# Tuning an antibody Fv against a putative bacterial transcriptional regulator

Target, a putative transcriptional regulator from bacteria: MNHPKGRWRAEMPKRRDTVEQDNDDKPVAAERLIFAKNFRKARIAAKLSQRDVRDKTGFAQSWVSEIETGKMAITIDNMAKLAHCVDVPLWQLLVPS

Starting Fv: VH: EVQLQQSGPELVKPGASVKMSCKASGYTSPFNYDHWVKQKPGQGLEWIGYIVPGFGVIKYNEKFKGKATLTSDKSSSTAYMELSSLTSEDSAVYYCARQWSLQYWGQGTLVTVSA VL: DIVMTQSPATLSVTPGDRVSLSCRASQSVLSYLHWYRQKSHESPRLLIKYASTRLSGIPSRFSGSGSGSDFTLSINSVEPEDVGVYYCQNTFSFTFTFGSGTKLEIK

Computed backbone of the complex, before any changes:
């Protein structure tokens, strides 16, 4: 196994027939936007600043800001960490309010 | 700081119903989980259920279905629990608590069921 | 329902002792496990959420560990103010069961 990690940076996996994975012109999943809005509301309701979230989770404050605007993709594991921080189950943050 | 203020003690007869309240001061959120917990004198804690007013969701411990009814008034930030068909087994302190992990607690409402 | 088994039922200690309180779930609750202390004539107080996250204002002598079905609350140097009954609670299942409690006393 020669270069397993470096070779995959620019190449397409078999499941992706298009060359772009960017989110410039692609629709963003509704759940990303729902989570972004709900997390912000839950954070404010918990009286936590974005810096408080950084201090509790280790995520950079700027990253938290980007997540709250819906501009940045987020993994389900990181969503779960944010949900625990604001003490709301993740599934609830994915329901339109 | 969220504070939960519960209604005062109740002395009631068997077969009656009682409705108690839990008023939140501080902030409100559509993500609030308002729990109710029973504690008989000298005994442990028993979870009754929760209500999520922002989503219209109510969950009951199966043991309390038909005994307890949870409602809320979003405009006054007040959660309610009604206990029906009271017996001596219902004599307890009833707490309200808020958030998924029950971070904020009311002071408790003592219900005494006496013939 | 998930049964939460706490041991020991009573713990009599001297100030400064290190103590460990056990909570075992009858099936996995992942990390949806919370610890409370109830002092005499008071409401319960949340100490640790999600197995290991200490709440703001809780002294650092309190710590929680474990996942799945076996959990421990540790107090690394007990103080007289720590007397009370300690409860664990699962919030994984539909029924959010509490353990039966561990009473902590000072000798």
């Amino acid at each position: 196994m020669n270069h397993p990690k470096g070779r995959w940076r620019a190449e397409m996996p078999k499941r992706r027939d298009t060359v772009e994975q960017d989110n410039d012109d692609k629709p963003v999943a509704a759940e990303r936007l729902i989570f972004a809005k709900n997390f912000r509301k839950a954070r404010i309701a918990a009286k936590l600043s974005q810096r408080d979230v950084r201090d509790k989770t280790g995520f950079a404050q700027s990253w938290v800001s980007e997540i709250e605007t819906g501009k940045m993709a987020i993994t389900i594991d990181n969503m779960a960490k944010l949900a625990h921080c604001v003490d709301v189950p993740l599934w609830q943050l994915l329901v339109p309010s | 700081e969220v504070q939960l203020q519960q209604s005062g003690p109740e002395l009631v007869k068997p077969g009656a119903s009682v409705k108690m309240s839990c008023k939140a001061s501080g902030y409100t959120s559509p993500f609030n989980y308002d729990h109710w917990v029973k504690q008989k004198p000298g005994q442990g804690l028993e979870w009754i259920g929760y209500i999520v007013p922002g989503f219209g969701v109510i969950k009951y411990n199966e043991k309390f279905k038909g005994k307890a009814t949870l409602t809320s008034d979003k405009s006054s930030s007040t959660a309610y629990m009604e206990l029906s068909s009271l017996t001596s087994e219902d004599s307890a302190v009833y707490y309200c608590a808020r958030q998924w992990s029950l971070q904020y607690w009311g002071q408790g409402t003592l219900v005494t069921v006496s013939a | 329902d998930i049964v939460m088994t706490q041991s020991p039922a009573t713990l009599s200690v001297t100030p400064g002792d290190r103590v460990s309180l056990s909570c075992r779930a009858s099936q996995s609750v992942l990390s949806y496990l919370h610890w409370y202390r109830q002092k005499s004539h008071e409401s319960p107080r949340l100490l640790i959420k999600y197995a290991s996250t200490r709440l703001s204002g809780i002294p650092s002598r309190f710590s929680g560990s474990g996942s799945g079905s076996d959990f421990t609350l540790s107090i690394n140097s007990v103080e007289p103010e720590d007397v009370g009954v300690y409860y664990c609670q699962n919030t994984f299942s539909f029924t959010f069961t509490f353990g039966s409690g561990t009473k902590l006393e000072i000798k």

The site is a mostly helical patch of the target comprising N38 to K47, H84 to L93, and the tail around V95. At the start, the antibody's heavy chain (HC) makes most of the contacts, while its light chain (LC) reaches H84 and D87.

Antibody residues carry an HC or LC label, and unlabelled residues are the target's. Numbering is sequential along each chain, not Kabat. All structures and effects below come from a structural model, so treat them as plausible predictions that have not been verified by measurement.

## 1. HC F55I and HC S101G

The predicted change in binding for HC F55I with HC S101G is a decrease. In the baseline (the best design so far, here the starting Fv), HC F55 in CDR-H2 lies against Q92, V95 and S97. HC S101 in CDR-H3 hydrogen-bonds to D87 through both backbone and side chain.

The mutant has no reliable pose, so its contacts are unknown. Losing either the ring or the hydroxyl could be responsible, and neither mutation is kept.

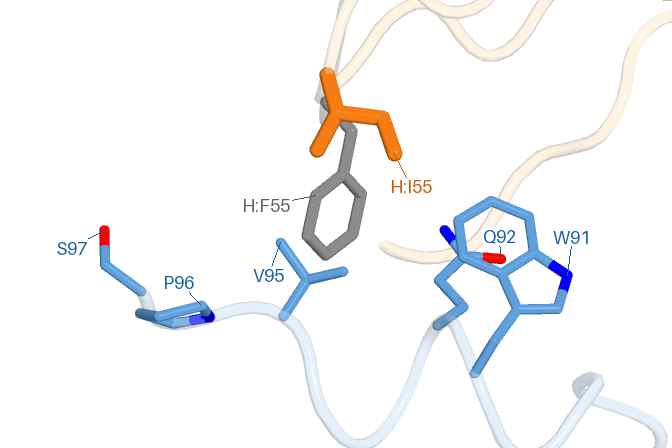
HC F55I near target Q92, V95 and S97, with the old side chain in gray, the new one in orange and target residues in blue. In every panel, a dashed line is a polar contact in that particular model; the text goes by what most predictions agree on, which may be fewer bonds.

## 2. HC S29G and HC Y33F

With HC S29G and HC Y33F, both in CDR-H1, the predicted affinity for the target falls. HC S29 only grazes A45, whereas HC Y33 rests against P89 and Q92 and hydrogen-bonds to the latter.

Phenylalanine lacks the hydroxyl, and glycine may loosen the loop. The model cannot place this mutant with confidence, and the two effects cannot be separated. The baseline stands.

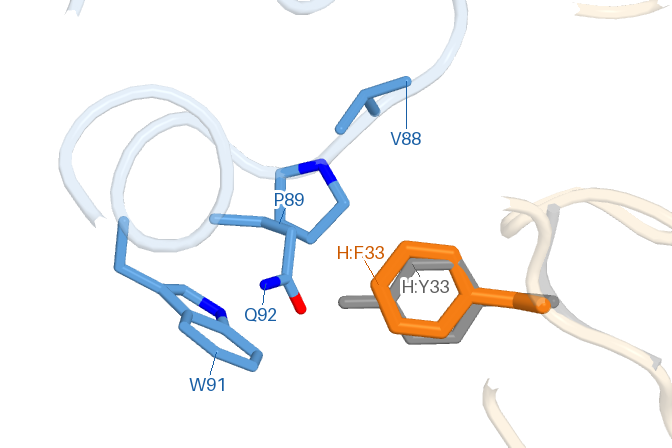
HC Y33F, overlaid on the baseline pose, near target P89 and Q92.

## 3. HC F55L

With HC F55L in place, modelled binding falls. Leucine is still hydrophobic, but it lacks the broad, flat face that phenylalanine offers to Q92, V95 and S97. No dependable pose emerges, though this single mutation suggests that the ring's shape or reach matters. HC F55 stays.

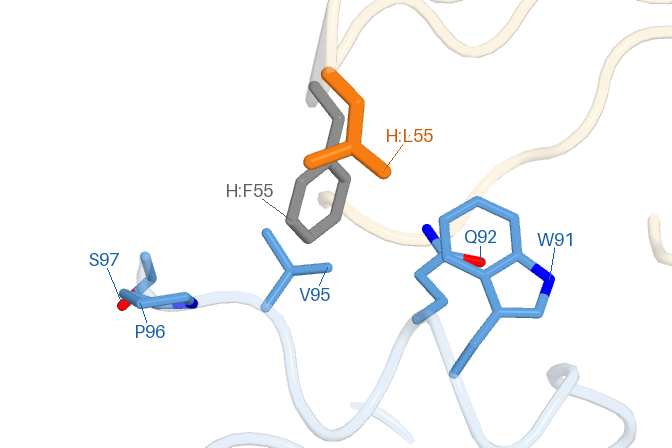
HC F55L beside target Q92, V95 and S97.

## 4. HC Y27I and HC F31A

Consider HC Y27I with HC F31A, a CDR-H1 pair expected to worsen binding. HC Y27 lies along A45, A46 and K47 and hydrogen-bonds to the backbone of A45. HC F31 nestles among N38, K41, A42, V88 and L93, bridging two stretches of the target.

Isoleucine's side chain cannot hydrogen-bond, and alanine would leave most of the ring's space empty. Either could hurt, but the mutant's pose is too uncertain to tell. Both are dropped.

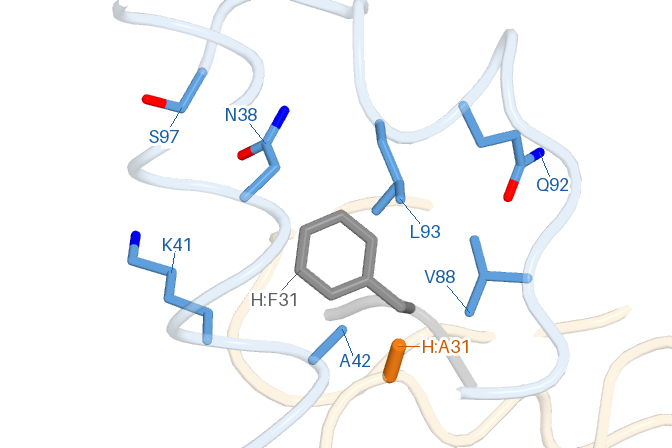
HC F31A among target N38, K41, A42, V88 and L93.

## 5. HC F31I

The short version for HC F31I: the prediction is worse binding. The model finds no convincing bound arrangement, and the baseline is unchanged. Isoleucine is shorter than phenylalanine and branches near the backbone, so it probably fits less well between A42, V88 and L93. Hydrophobicity alone does not seem sufficient.

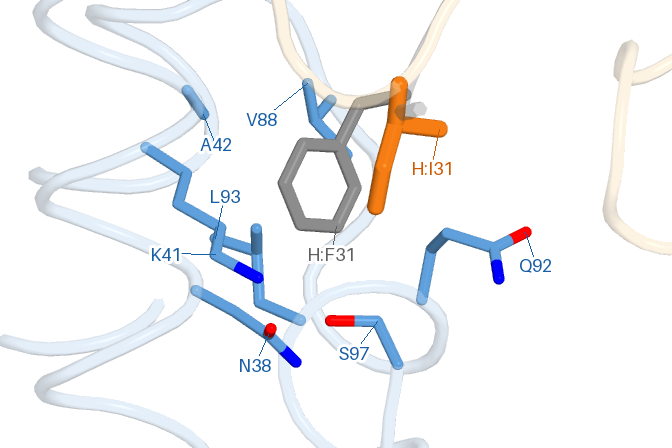
HC F31I, overlaid on the baseline pose, among target N38, K41, A42, V88 and L93.

## 6. HC V52L

For HC V52L, the model predicts improved binding to the target. Valine at this CDR-H2 position makes no consistent contact, while leucine, one carbon longer, reaches Q92. That extra reach plausibly explains the gain.

Elsewhere, LC Y50 gains packing against D87, and HC Y33 stops packing against Q92 but keeps its hydrogen bond. This mutant becomes the baseline.

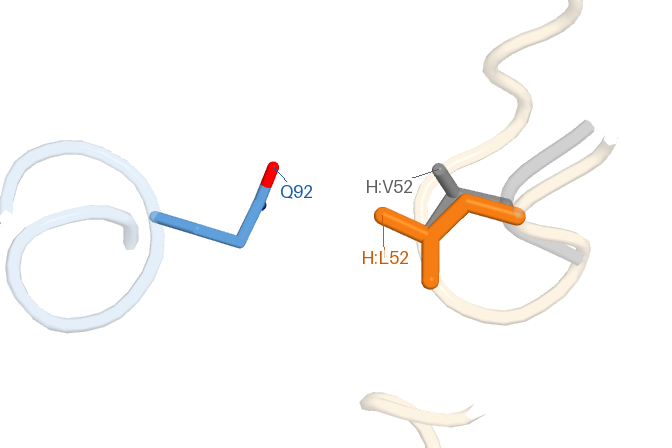
HC V52L next to target Q92.

## 7. LC Y32F

The computed change in binding for LC Y32F is a large decrease. LC Y32 in CDR-L1 only brushes H84, and the mutant gives no trustworthy pose, so the contacts do not explain a loss this big. Since only the hydroxyl is removed, it presumably matters in some way the model's contacts miss. The tyrosine stays.

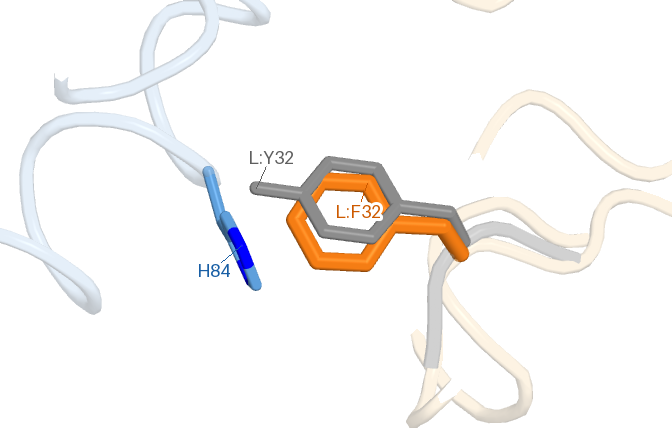
LC Y32F, overlaid on the baseline pose, beside target H84.

## 8. HC Q99T and LC K49N

With HC Q99T and LC K49N, the predicted affinity rises. In the baseline, HC Q99 in CDR-H3 only skims D87, whereas threonine sits firmly against it. LC K49, a framework residue, lightly touches H84, C85 and D87, and asparagine retains just the light touch on D87. HC S29 also settles against A45, while LC Y50 loses its packing with D87.

Shorter polar side chains may fit better around the aspartate, even at the cost of a positive charge. Neither mutation can be credited alone, and both join the baseline.

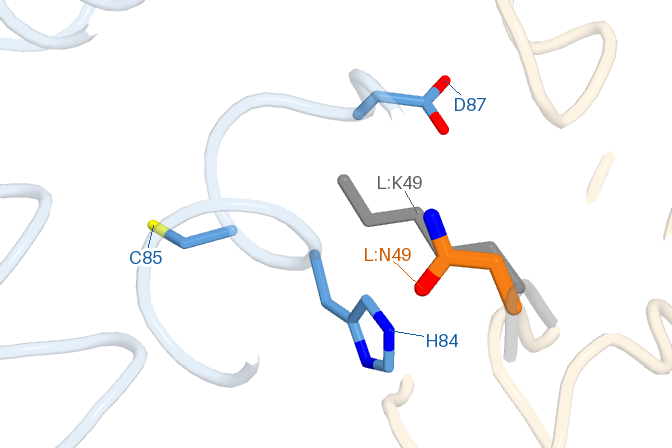
LC K49N near target H84, C85 and D87.

## 9. HC F31R and HC F55L

With HC F31R and HC F55L in place, modelled binding falls sharply. HC F31, which now touches Q92 too, has largely nonpolar partners in A42, V88 and L93, with positively charged K41 alongside. That looks like a poor home for arginine.

HC F55L is already unfavorable alone in mutant 3, so both mutations may contribute. The pose is unresolved, and neither is kept.

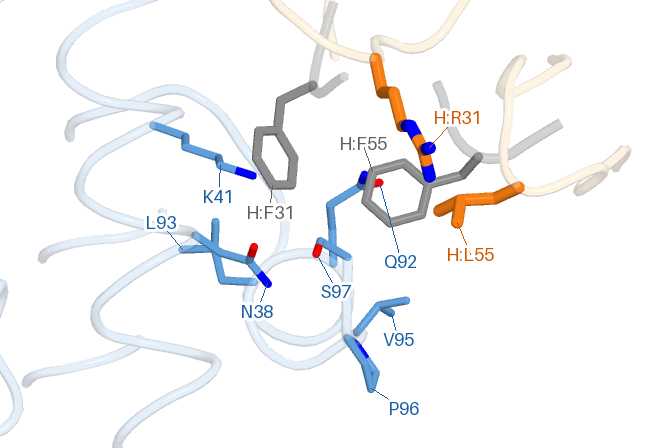
HC F31R and HC F55L with target N38, K41, Q92, L93 and V95.

## 10. LC Y50E

Consider LC Y50E, which is predicted to make binding much worse. LC Y50 in CDR-L2 leans on H84 and hydrogen-bonds to D87. Glutamate gives up both the ring and the hydrogen-bond donor, and would put a negative charge near the aspartate. Repulsion is a reasonable guess, although there is no firm pose to check it against. The baseline holds.

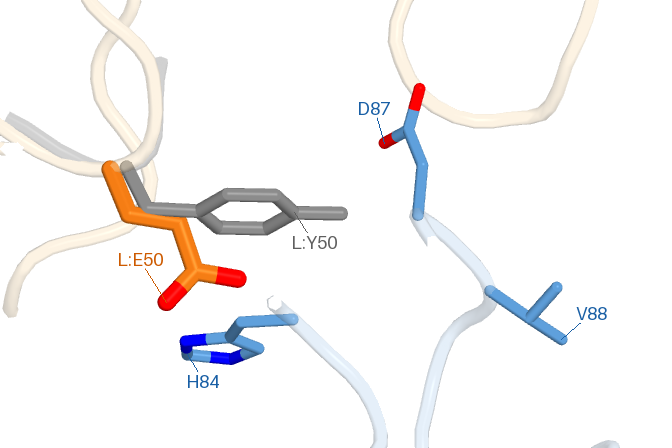
LC Y50E, overlaid on the baseline pose, near target H84, D87 and V88.

## 11. LC S31G and LC Y50S

The short version for LC S31G with LC Y50S: much worse predicted binding. LC S31 in CDR-L1 makes only glancing contact with H84. Serine in place of LC Y50 retains a hydroxyl but is probably too short to span H84 and D87.

The model cannot settle on a pose. Together with mutant 10, this points to a need for the tyrosine, though the glycine may share the blame. Both mutations are discarded.

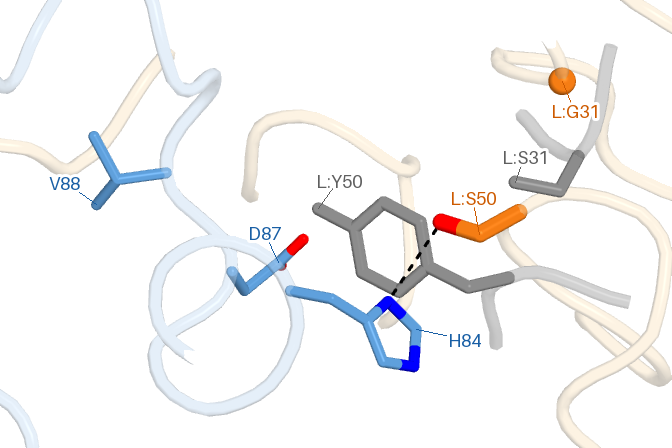
LC Y50S and LC S31G near target H84, D87 and V88.

## 12. HC Y33S

For HC Y33S, the model predicts improved binding. The tyrosine packs against P89 and hydrogen-bonds to Q92, while serine has no lasting target contact. Around it, HC L52 shifts from Q92 to W91, and LC Y50 regains its packing with D87. HC S29 eases off A45, and HC F55 off S97.

The smaller residue may let the interface resettle, giving the leucine a more hydrophobic partner. The Q92 hydrogen bond appears dispensable here, so its loss is a doubtful explanation for mutant 2. HC Y33S is carried forward.

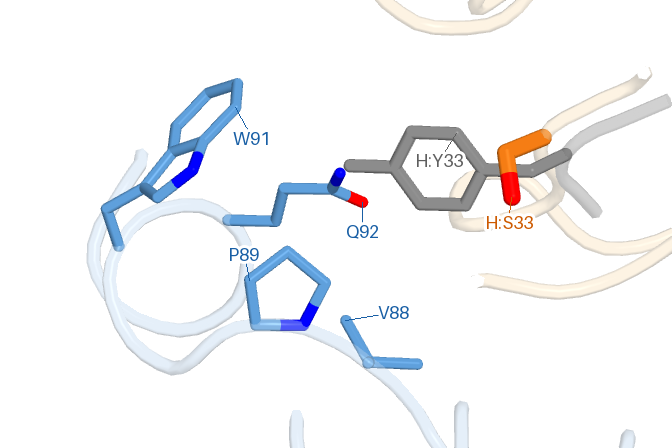
HC Y33S near target P89, W91 and Q92.

## 13. HC V57I and LC L30S

The predicted change in binding for HC V57I with LC L30S is an increase. HC V57 in CDR-H2 has no stable contact, and isoleucine just reaches W91. LC position 30 in CDR-L1 makes no regular contact before or after, and HC Y27 loses its packing against A45.

These small shifts do not clearly explain the gain or assign it to either mutation. Both enter the baseline.

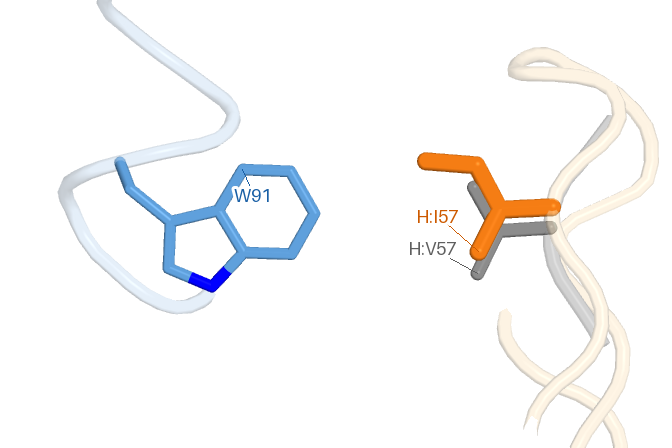
HC V57I beside target W91.

## 14. HC F31M

With HC F31M, the computed affinity falls. Methionine keeps the contacts with N38, K41, A42, V88 and L93 but misses Q92, while HC Y27 returns to A45. A flexible chain can touch nearly the same residues yet probably fills the space less well than a rigid ring, consistent with the other replacements here. HC F31 stays.

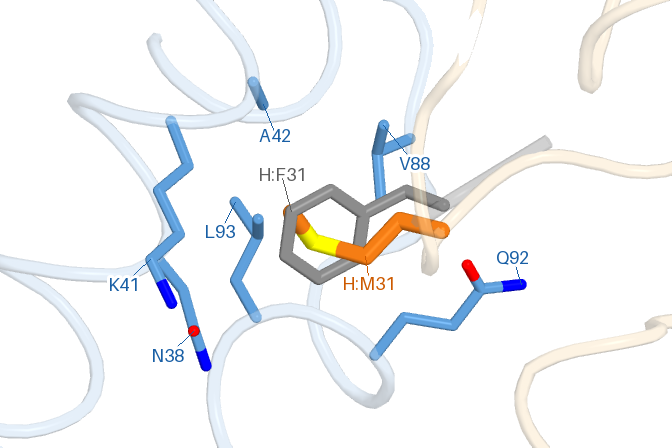
HC F31M among target N38, K41, A42, V88, Q92 and L93.

## 15. HC P30E

With HC P30E in place, predicted binding stays about level. Proline at this CDR-H1 position makes no persistent contact, whereas glutamate forms a salt bridge with K41. The cost of desolvating the charges, or of losing proline's rigidity, may cancel the benefit. The mutation is not adopted.

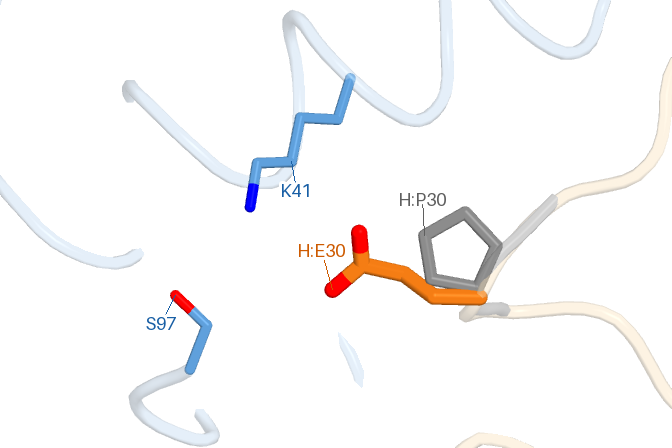
HC P30E near target K41 and S97.

## What the target wants from a binder

The best design is mutant 13, carrying HC Y33S, HC V52L, HC V57I, HC Q99T, LC L30S and LC K49N. It is predicted to bind far better than the starting Fv, with a confidently modelled interface.

Final Fv: VH: EVQLQQSGPELVKPGASVKMSCKASGYTSPFNSDHWVKQKPGQGLEWIGYILPGFGIIKYNEKFKGKATLTSDKSSSTAYMELSSLTSEDSAVYYCARTWSLQYWGQGTLVTVSA VL: DIVMTQSPATLSVTPGDRVSLSCRASQSVSSYLHWYRQKSHESPRLLINYASTRLSGIPSRFSGSGSGSDFTLSINSVEPEDVGVYYCQNTFSFTFTFGSGTKLEIK

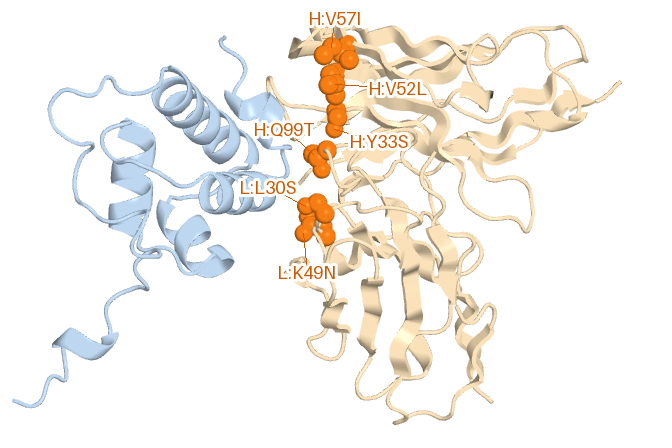
The whole final complex, with the target in pale blue, the Fv in pale orange and side chains that differ from the start as orange spheres.

The predictions favor phenylalanine at HC 31, between the N38 to A42 helix and V88, Q92 and L93, and again at HC 55, against W91, Q92 and V95. They also favor leucine at HC 52 reaching W91, with a small serine at HC 33.

Around D87, they favor neutral hydrogen-bond donors: HC T99, HC S101 and LC Y50. HC W100 covers D87 and P89, though it is never varied, and LC Y32 and LC Y50 both lie against H84.

On this evidence, avoid trading either phenylalanine for an aliphatic side chain, putting a positive charge at HC 31, shortening LC Y50 or making it acidic, and removing the hydroxyl of LC Y32. An added salt bridge to K41 brings no clear predicted gain.